# Editing a nanobody against a single-stranded DNA-binding protein

The target is a single-stranded DNA-binding protein, or possibly one domain of it: MITLKGTVSHLKVLKLSNSPLVYFQLDNQHCLIAKHSLNFLADVENGMQVIVGGQFNSRNQFVAAKYAVLGKTRIMIDMENFQQSHSIS

The starting binder is a nanobody (VHH): EVQLVESGGGLVQPGGSLTLSCAASGFTFDDYLMAWYRQAPGKKRELVAGITTGGIINYDDSVKGRFTISRDNAKNSVYLQMNSLRAEDTAVYYCARQDPRSYDPSDDVWGQGTLVTVSS

A model of the two together, with the target as the first chain:
């Protein structure tokens, strides 16, 4: 199991399915994720910091099998923005 | 246009050595994964060795410790040093360019191949 950590960029769905194949970069490292990728798409957007665990495949691509968002998730950010916009000082 | 030209194949005795070369042109060499594949008669093409954009290397278990892949970005070239050759290494060897953003094998670019024959 190889672990990579960094800021997500260039997030893109390469193949649509019930377990889509997703491409992203962590800093400058090219990554793919298919396992848990629907959850990944729900939890992660460009600019977030994540840690991933995975392995290199036979085409020398890094394939993540696990991920964790470091800091705030997209849902947490959305909830904070909603609370701020409806707050009475 | 994208081209990959392999060279260095030939006839060699068991236990011998060969160096294969692949000259690349028509693309930004540094941006792509490079690999050597081989295809023996009656078998499907299989990965021999790959080298990533960042220089991480992956060898098939059957060649590990005997073969060495390297790339020279200044010369747009990829090399395969083959030592301790065996009869089962007999195959056509192909250089491949692979897009790190692609899952589709039809996006891979292939050279025409160079024949390596290991025989007494």
């Amino acid at each position: 199991m190889i672990t990579l950590k960094g800021t997500v960029s260039h997030l893109k769905v390469l193949k649509l399915s019930n377990s889509p194949l997703v491409y992203f970069q962590l800093d400058n490292q090219h990554c793919l994720i298919a396992k848990h990728s629907l959850n990944f798409l729900a939890d992660v957007e460009n600019g977030m910091q994540v840690i991933v665990g995975g392995q290199f495949n036979s085409r020398n691509q890094f394939v993540a099998a696990k991920y964790a968002v470091l800091g705030k998730t997209r849902i947490m950010i959305d909830m904070e923005n909603f609370q701020q916009s409806h707050s009475i000082s | 246009e994208v081209q990959l030209v392999e060279s260095g194949g030939g006839l060699v005795q068991p236990g011998g050595s060969l160096t294969l070369s692949c000259a690349a042109s028509g693309f930004t060499f540094d941006d792509y994964l490079m690999a050597w594949y081989r295809q023996a008669p009656g078998k499907k093409r299989e990965l021999v060795a790959g080298i990533t954009t960042g220089g991480i290397i992956n060898y098939d278990d059957s060649v590990k410790g005997r073969f060495t892949i390297s790339r020279d970005n200044a010369k747009n070239s990829v090399y395969l040093q083959m030592n301790s050759l065996r009869a089962e290494d007999t195959a056509v060897y192909y250089c491949a360019r692979q897009d790190p953003r692609s899952y589709d094998p039809s996006d891979d670019v292939w050279g025409q191949g160079t024949l390596v024959t290991v025989s007494s």

The site combines target strand residues, including K15, L21, Y23, Q29, H30, F56, N60 and Q61, with loop residues N28, S58 and R59. The nanobody initially engages it mostly through CDR3, the third of its binding loops. Numbering runs sequentially along each chain, without an antibody scheme.

Every structure and every effect on binding described here comes from computation, not from experiment. Each trial edits the best design so far, called the template, and is compared with it.

## Trial 1: G54S and N58H

With G54S and N58H, both in CDR2, the nanobody is a far better predicted binder. G54 has no steady contact, whereas S54 rests against target N28 and hydrogen-bonds to Q29. N58 only grazes target N60, while the larger H58 ring lies against both F56 and N60 and hydrogen-bonds to the latter. Binder T52 and Q98 also gain contacts. The pair seems to seat CDR2 more fully, and both edits enter the template.

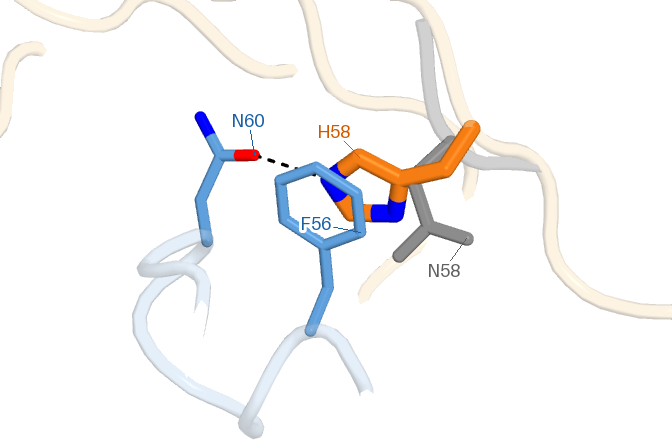
N58H beside target F56 and N60, with the old binder laid onto the new pose, the old side chain gray, the new one orange and target residues blue. Each close-up shows one of several predicted models, with close polar atoms joined by dashes; the text counts only contacts that most of the models share.

## Trial 2: L33N and H58N

Combining L33N in CDR1 with H58N gives a design that ranks far lower. L33 fits against target N60 and Q61; the polar N33 offers a hydrogen bond to the N60 backbone instead. N58 scarcely reaches target F56 and N60, and binder M34, A35 and D99 lose their contacts with target N60 or Q61. The grip on this stretch appears to loosen broadly, so the template stays.

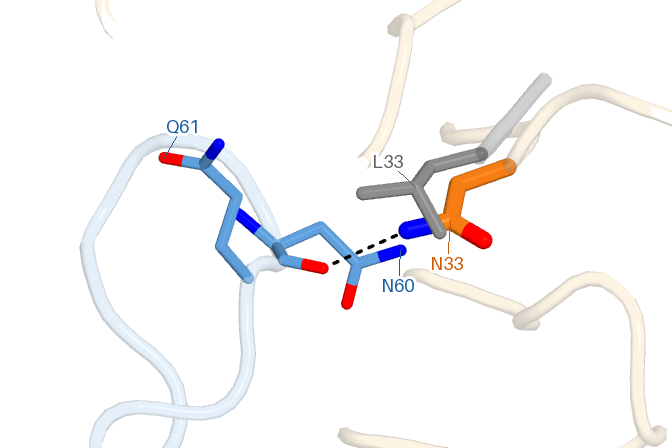
L33N beside target N60 and Q61.

## Trial 3: P100Q and Y103F

The CDR3 edits P100Q and Y103F come out far behind in the prediction and are dropped. In the template, P100 sits against target H30, and Y103 against K15 and L21. The variant cannot be placed reliably, so its contacts are unknown. Losing proline's backbone constraint may unsettle the loop, though the tyrosine hydroxyl disappears too.

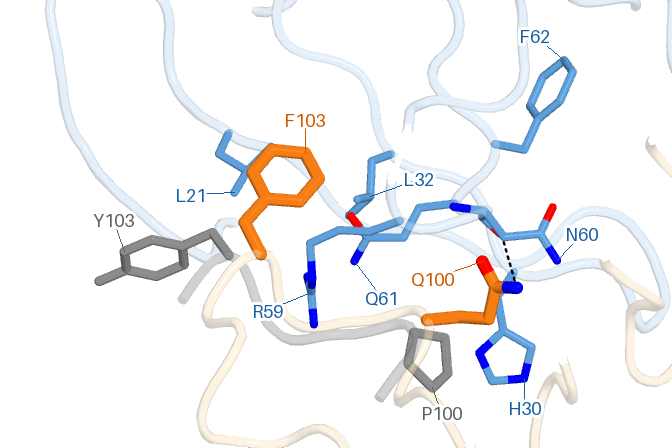
P100Q and Y103F among target residues including L21, H30, R59 and Q61.

## Trial 4: T53S and Q98N

The modelled interface improves with T53S in CDR2 and Q98N in CDR3. S53 keeps threonine's hydrogen bond to target H30 but gives up its packing there. N98, one carbon shorter than glutamine, preserves the hydrogen bonds to target N60 and the R59 backbone, and now nestles against N60 as well as R59. That closer fit may explain the gain. Both edits are carried forward.

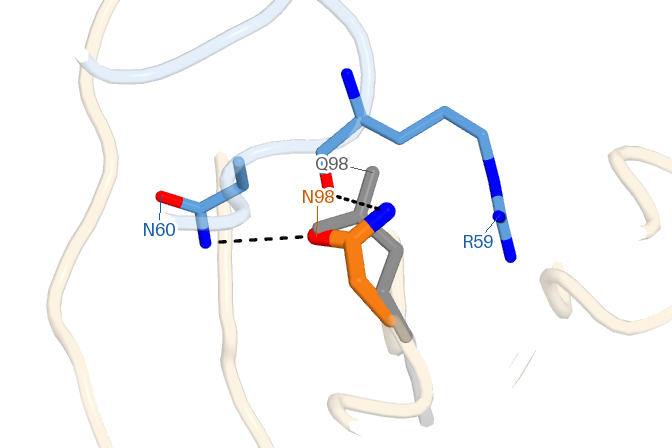
Q98N next to target R59 and N60.

## Trial 5: H58L and R101F

H58L in CDR2 and R101F in CDR3 make a much poorer predicted binder, and neither is kept. H58 contacts target F56 and hydrogen-bonds to N60, while R101 lies along target Y23 and hydrogen-bonds to it. Leucine and phenylalanine side chains cannot form such bonds, a possible reason for the loss, although the variant's position is too uncertain to check.

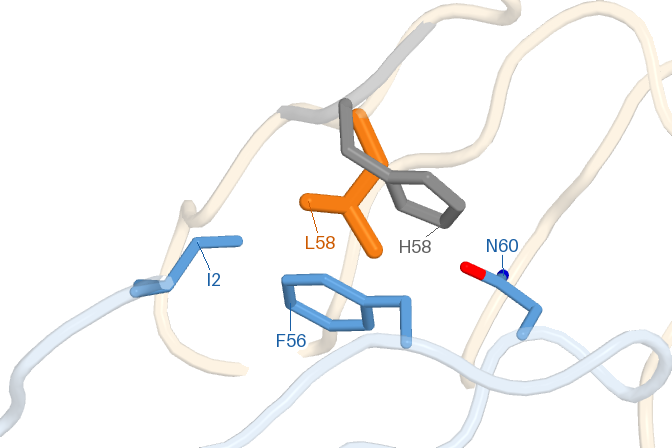
H58L near target I2, F56 and N60, with the variant laid onto the template's pose.

## Trial 6: S102Y and P105E

Making S102Y and P105E in CDR3 sends the design far down the ranking. S102 forms backbone hydrogen bonds with target R59 and Q61, plus a further bond to R59, and P105 leans on that same arginine. No dependable pose emerges for the variant. Tyrosine may crowd the serine's space, or the loop may need its proline. The template is unchanged.

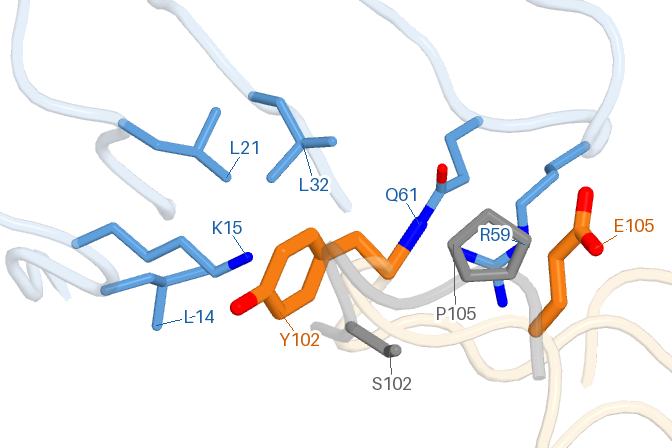
S102Y and P105E with target residues including K15, L21, R59 and Q61.

## Trial 7: P100K and D108L

With P100K and D108L in CDR3, the modelled interface deteriorates sharply, and the pair is discarded. The edits remove the proline that meets target H30 and the aspartate that forms a salt bridge with target R59. The new contacts cannot be read with confidence, but leucine has no charge to offer an arginine, and this is another large loss involving P100.

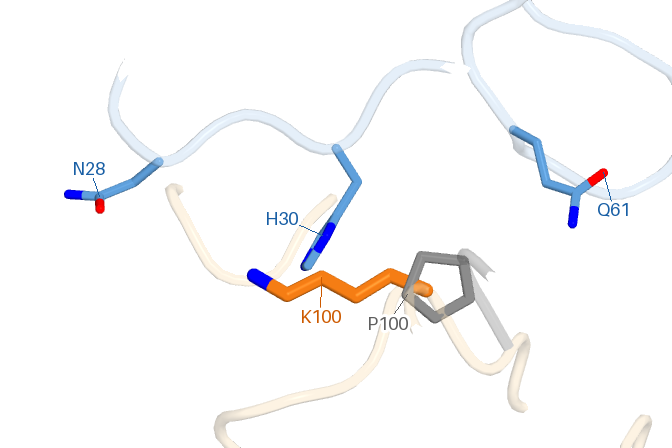
P100K near target N28, H30 and Q61, with the variant overlaid on the template's pose.

## Trial 8: Y103W and P105K

Y103W and P105K, again in CDR3, rank lower and are left out. Y103 covers target L14, K15 and L21, whereas the bulkier W103 shifts to L21, L32 and V63. K105 still touches target R59, but binder S102 loses a hydrogen bond to it. Either the displaced ring or a positive charge beside the arginine could be responsible.

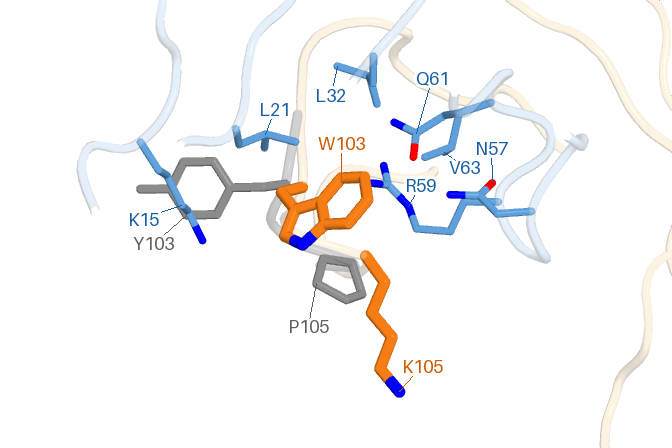
Y103W and P105K with target residues including L21, L32, R59 and V63.

## Trial 9: S53T and Y103F

S53T with Y103F comes out about level, so the template stands. T53 regains packing against target H30 and keeps the hydrogen bond, while F103 meets target L14, K15 and L21 just as tyrosine does. The tyrosine hydroxyl looks dispensable, which makes P100Q the likelier cause of the loss in trial 3.

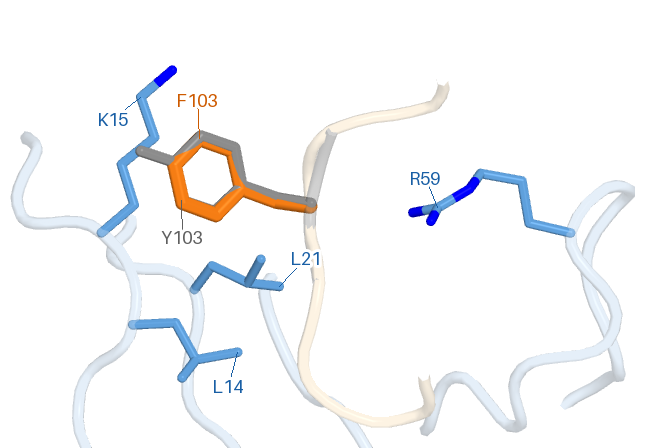
Y103F beside target L14, K15, L21 and R59.

## Trial 10: S54R and N98D

S54R in CDR2 and N98D in CDR3 yield a far poorer predicted binder and are not retained. In the template, S54 hydrogen-bonds to target Q29, and N98 to target N60 and the R59 backbone. The variant has no trustworthy placement. Arginine may be too large here, and aspartate cannot donate hydrogen bonds as asparagine's amide does.

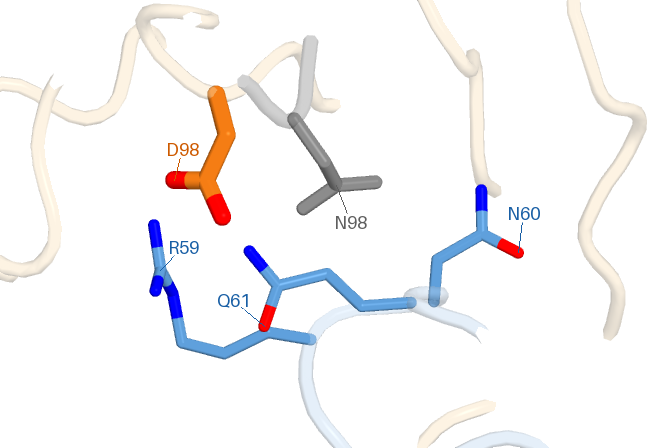
N98D by target R59, N60 and Q61, with the variant laid onto the template's pose.

## Trial 11: I56L and H58N

After the CDR2 edits I56L and H58N, the ranking is essentially unchanged, and the template stays. L56 keeps isoleucine's contacts with target Q29 and F56 and also reaches L4. N58 still meets target F56 but lacks the hydrogen bond to N60, with which binder L33 and N98 also lose contact. Gains and losses may cancel. Since H58N is tolerated here, suspicion for trial 2 shifts toward L33N.

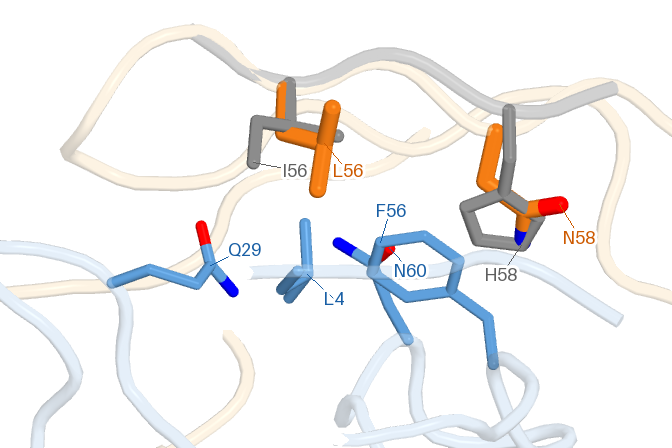
I56L and H58N with target L4, Q29, F56 and N60.

## Trial 12: D104S and P105R

The CDR3 pair D104S and P105R falls far behind in the prediction and is set aside. Both original residues engage target R59, D104 through a backbone hydrogen bond and P105 through packing. The variant's pose is unresolved, but removing a negative charge and adding a positive one near an arginine is plausibly unfavorable, as is losing proline's rigidity.

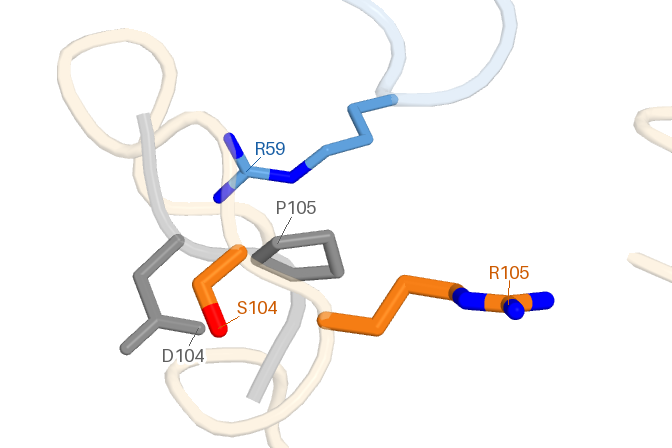
D104S and P105R near target R59, with the variant overlaid on the template's pose.

## Trial 13: T52Q and Y103D

T52Q in CDR2 and Y103D in CDR3 come out ahead in the prediction. T52 hydrogen-bonds to target Q29 and touches F56; the longer Q52 instead lies against H30 and bonds to its backbone. D103 gives up target L14, stays against K15 and L21, and adds a salt bridge with K15.

Elsewhere, binder L33, L47 and R101 gain contacts with target H30, N60 and L14 respectively, while binder S53, S54 and H58 lose hydrogen bonds. The new charge pair and backbone bond may outweigh those losses, though neither edit is tested alone. Both join the template.

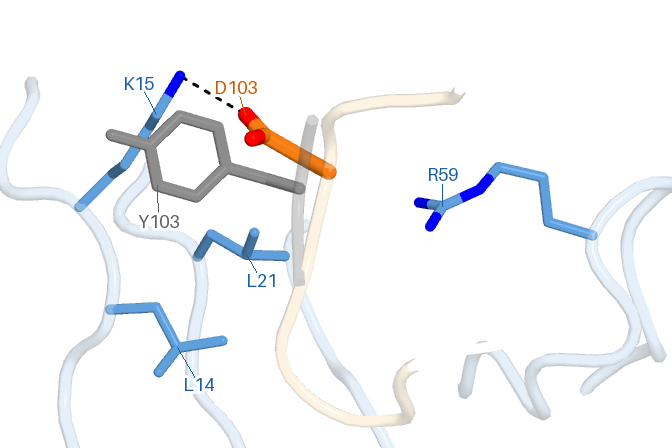
Y103D beside target L14, K15, L21 and R59.

## Trial 14: S54G and H58N

S54G and H58N, which restore two starting CDR2 residues, rank about the same as the template, which is retained. S54 touches target N28 and Q29, whereas glycine only brushes N28. N58 keeps target F56 but loses N60, and binder L33 and N98 also lose their packing against N60. These positions matter greatly in trial 1, so the intervening edits seem to have reduced the design's dependence on them.

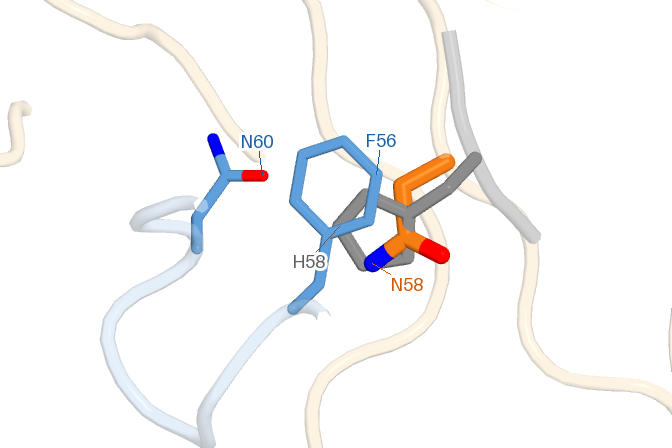
H58N next to target F56 and N60.

## Trial 15: G50T and D107W

The modelled interface deteriorates badly with G50T in CDR2 and D107W in CDR3, and neither is adopted. G50 makes only glancing contact with target N60, as D107 does with R59. Such faint contacts do not explain the loss, and the variant cannot be positioned with confidence. There may be no room for larger side chains.

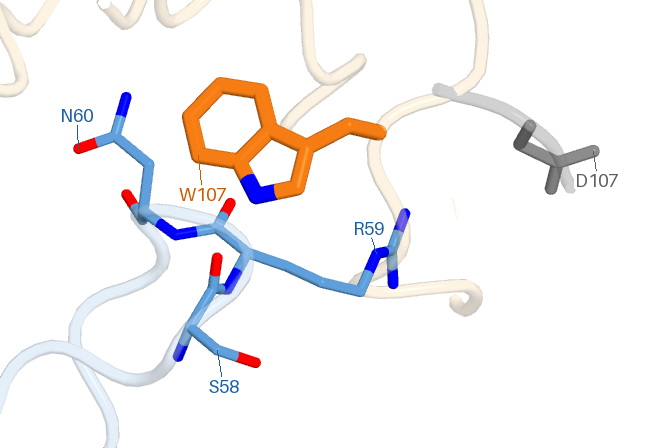
D107W near target S58, R59 and N60, with the variant laid onto the template's pose.

## Trial 16: L33I and G50L

L33I in CDR1 and G50L in CDR2 rank far lower, leaving the template as it is. L33 lies against target H30, N60 and Q61, and G50 is just within reach of N60. The prediction settles on no reliable arrangement for the variant. A second loss with an enlarged position 50 suggests crowding, although isoleucine's different branching could also spoil the fit.

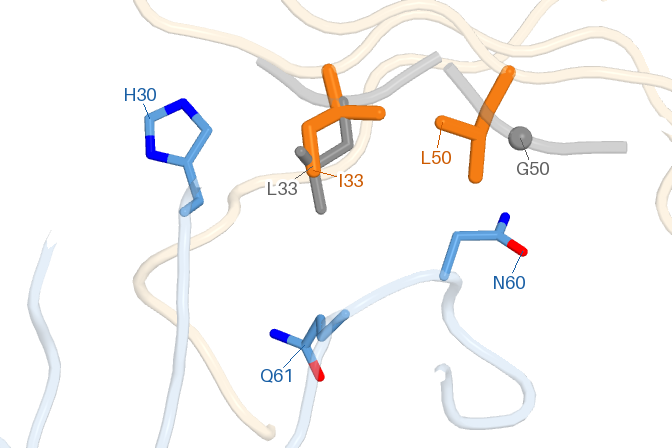
L33I and G50L with target H30, N60 and Q61.

## The best design and what the target favors

The design from trial 13 ranks highest and is a far better predicted binder than the start. It carries T52Q, T53S, G54S, N58H, Q98N and Y103D: EVQLVESGGGLVQPGGSLTLSCAASGFTFDDYLMAWYRQAPGKKRELVAGIQSSGIIHYDDSVKGRFTISRDNAKNSVYLQMNSLRAEDTAVYYCARNDPRSDDPSDDVWGQGTLVTVSS

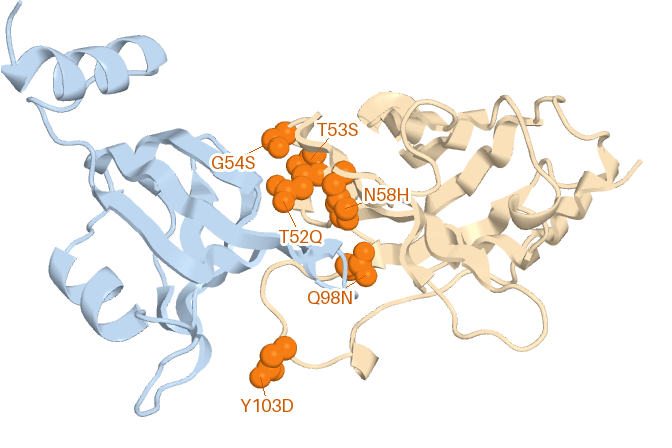
The whole final complex, with the target pale blue, the binder pale orange and side chains that differ from the start as orange spheres.

The predictions favor a binder that closely surrounds target R59, N60 and Q61. Binder M34, D99, S102 and D104 hold this stretch through backbone hydrogen bonds, so loop shape probably matters alongside side-chain chemistry. The favored binder residues around it are leucine at 33, a short neutral amide at 98, a small serine at 102, prolines at 100 and 105, and an acid at 108 to pair with target R59.

Farther out, the predictions favor glutamine at binder 52 reaching target H30, together with aspartate at 103 facing target K15, and arginine at 101 against target Y23. Binder positions 53, 54, 56 and 58 can accept modest changes, depending on their neighbors.

The changes to avoid are bulk at binder 50, 54, 102 or 107, positive charge near target R59, loss of the CDR3 prolines, and hydrophobic replacements for the polar residues at binder 58, 101 and 108. Each of these cautions is an inference from edits made in pairs.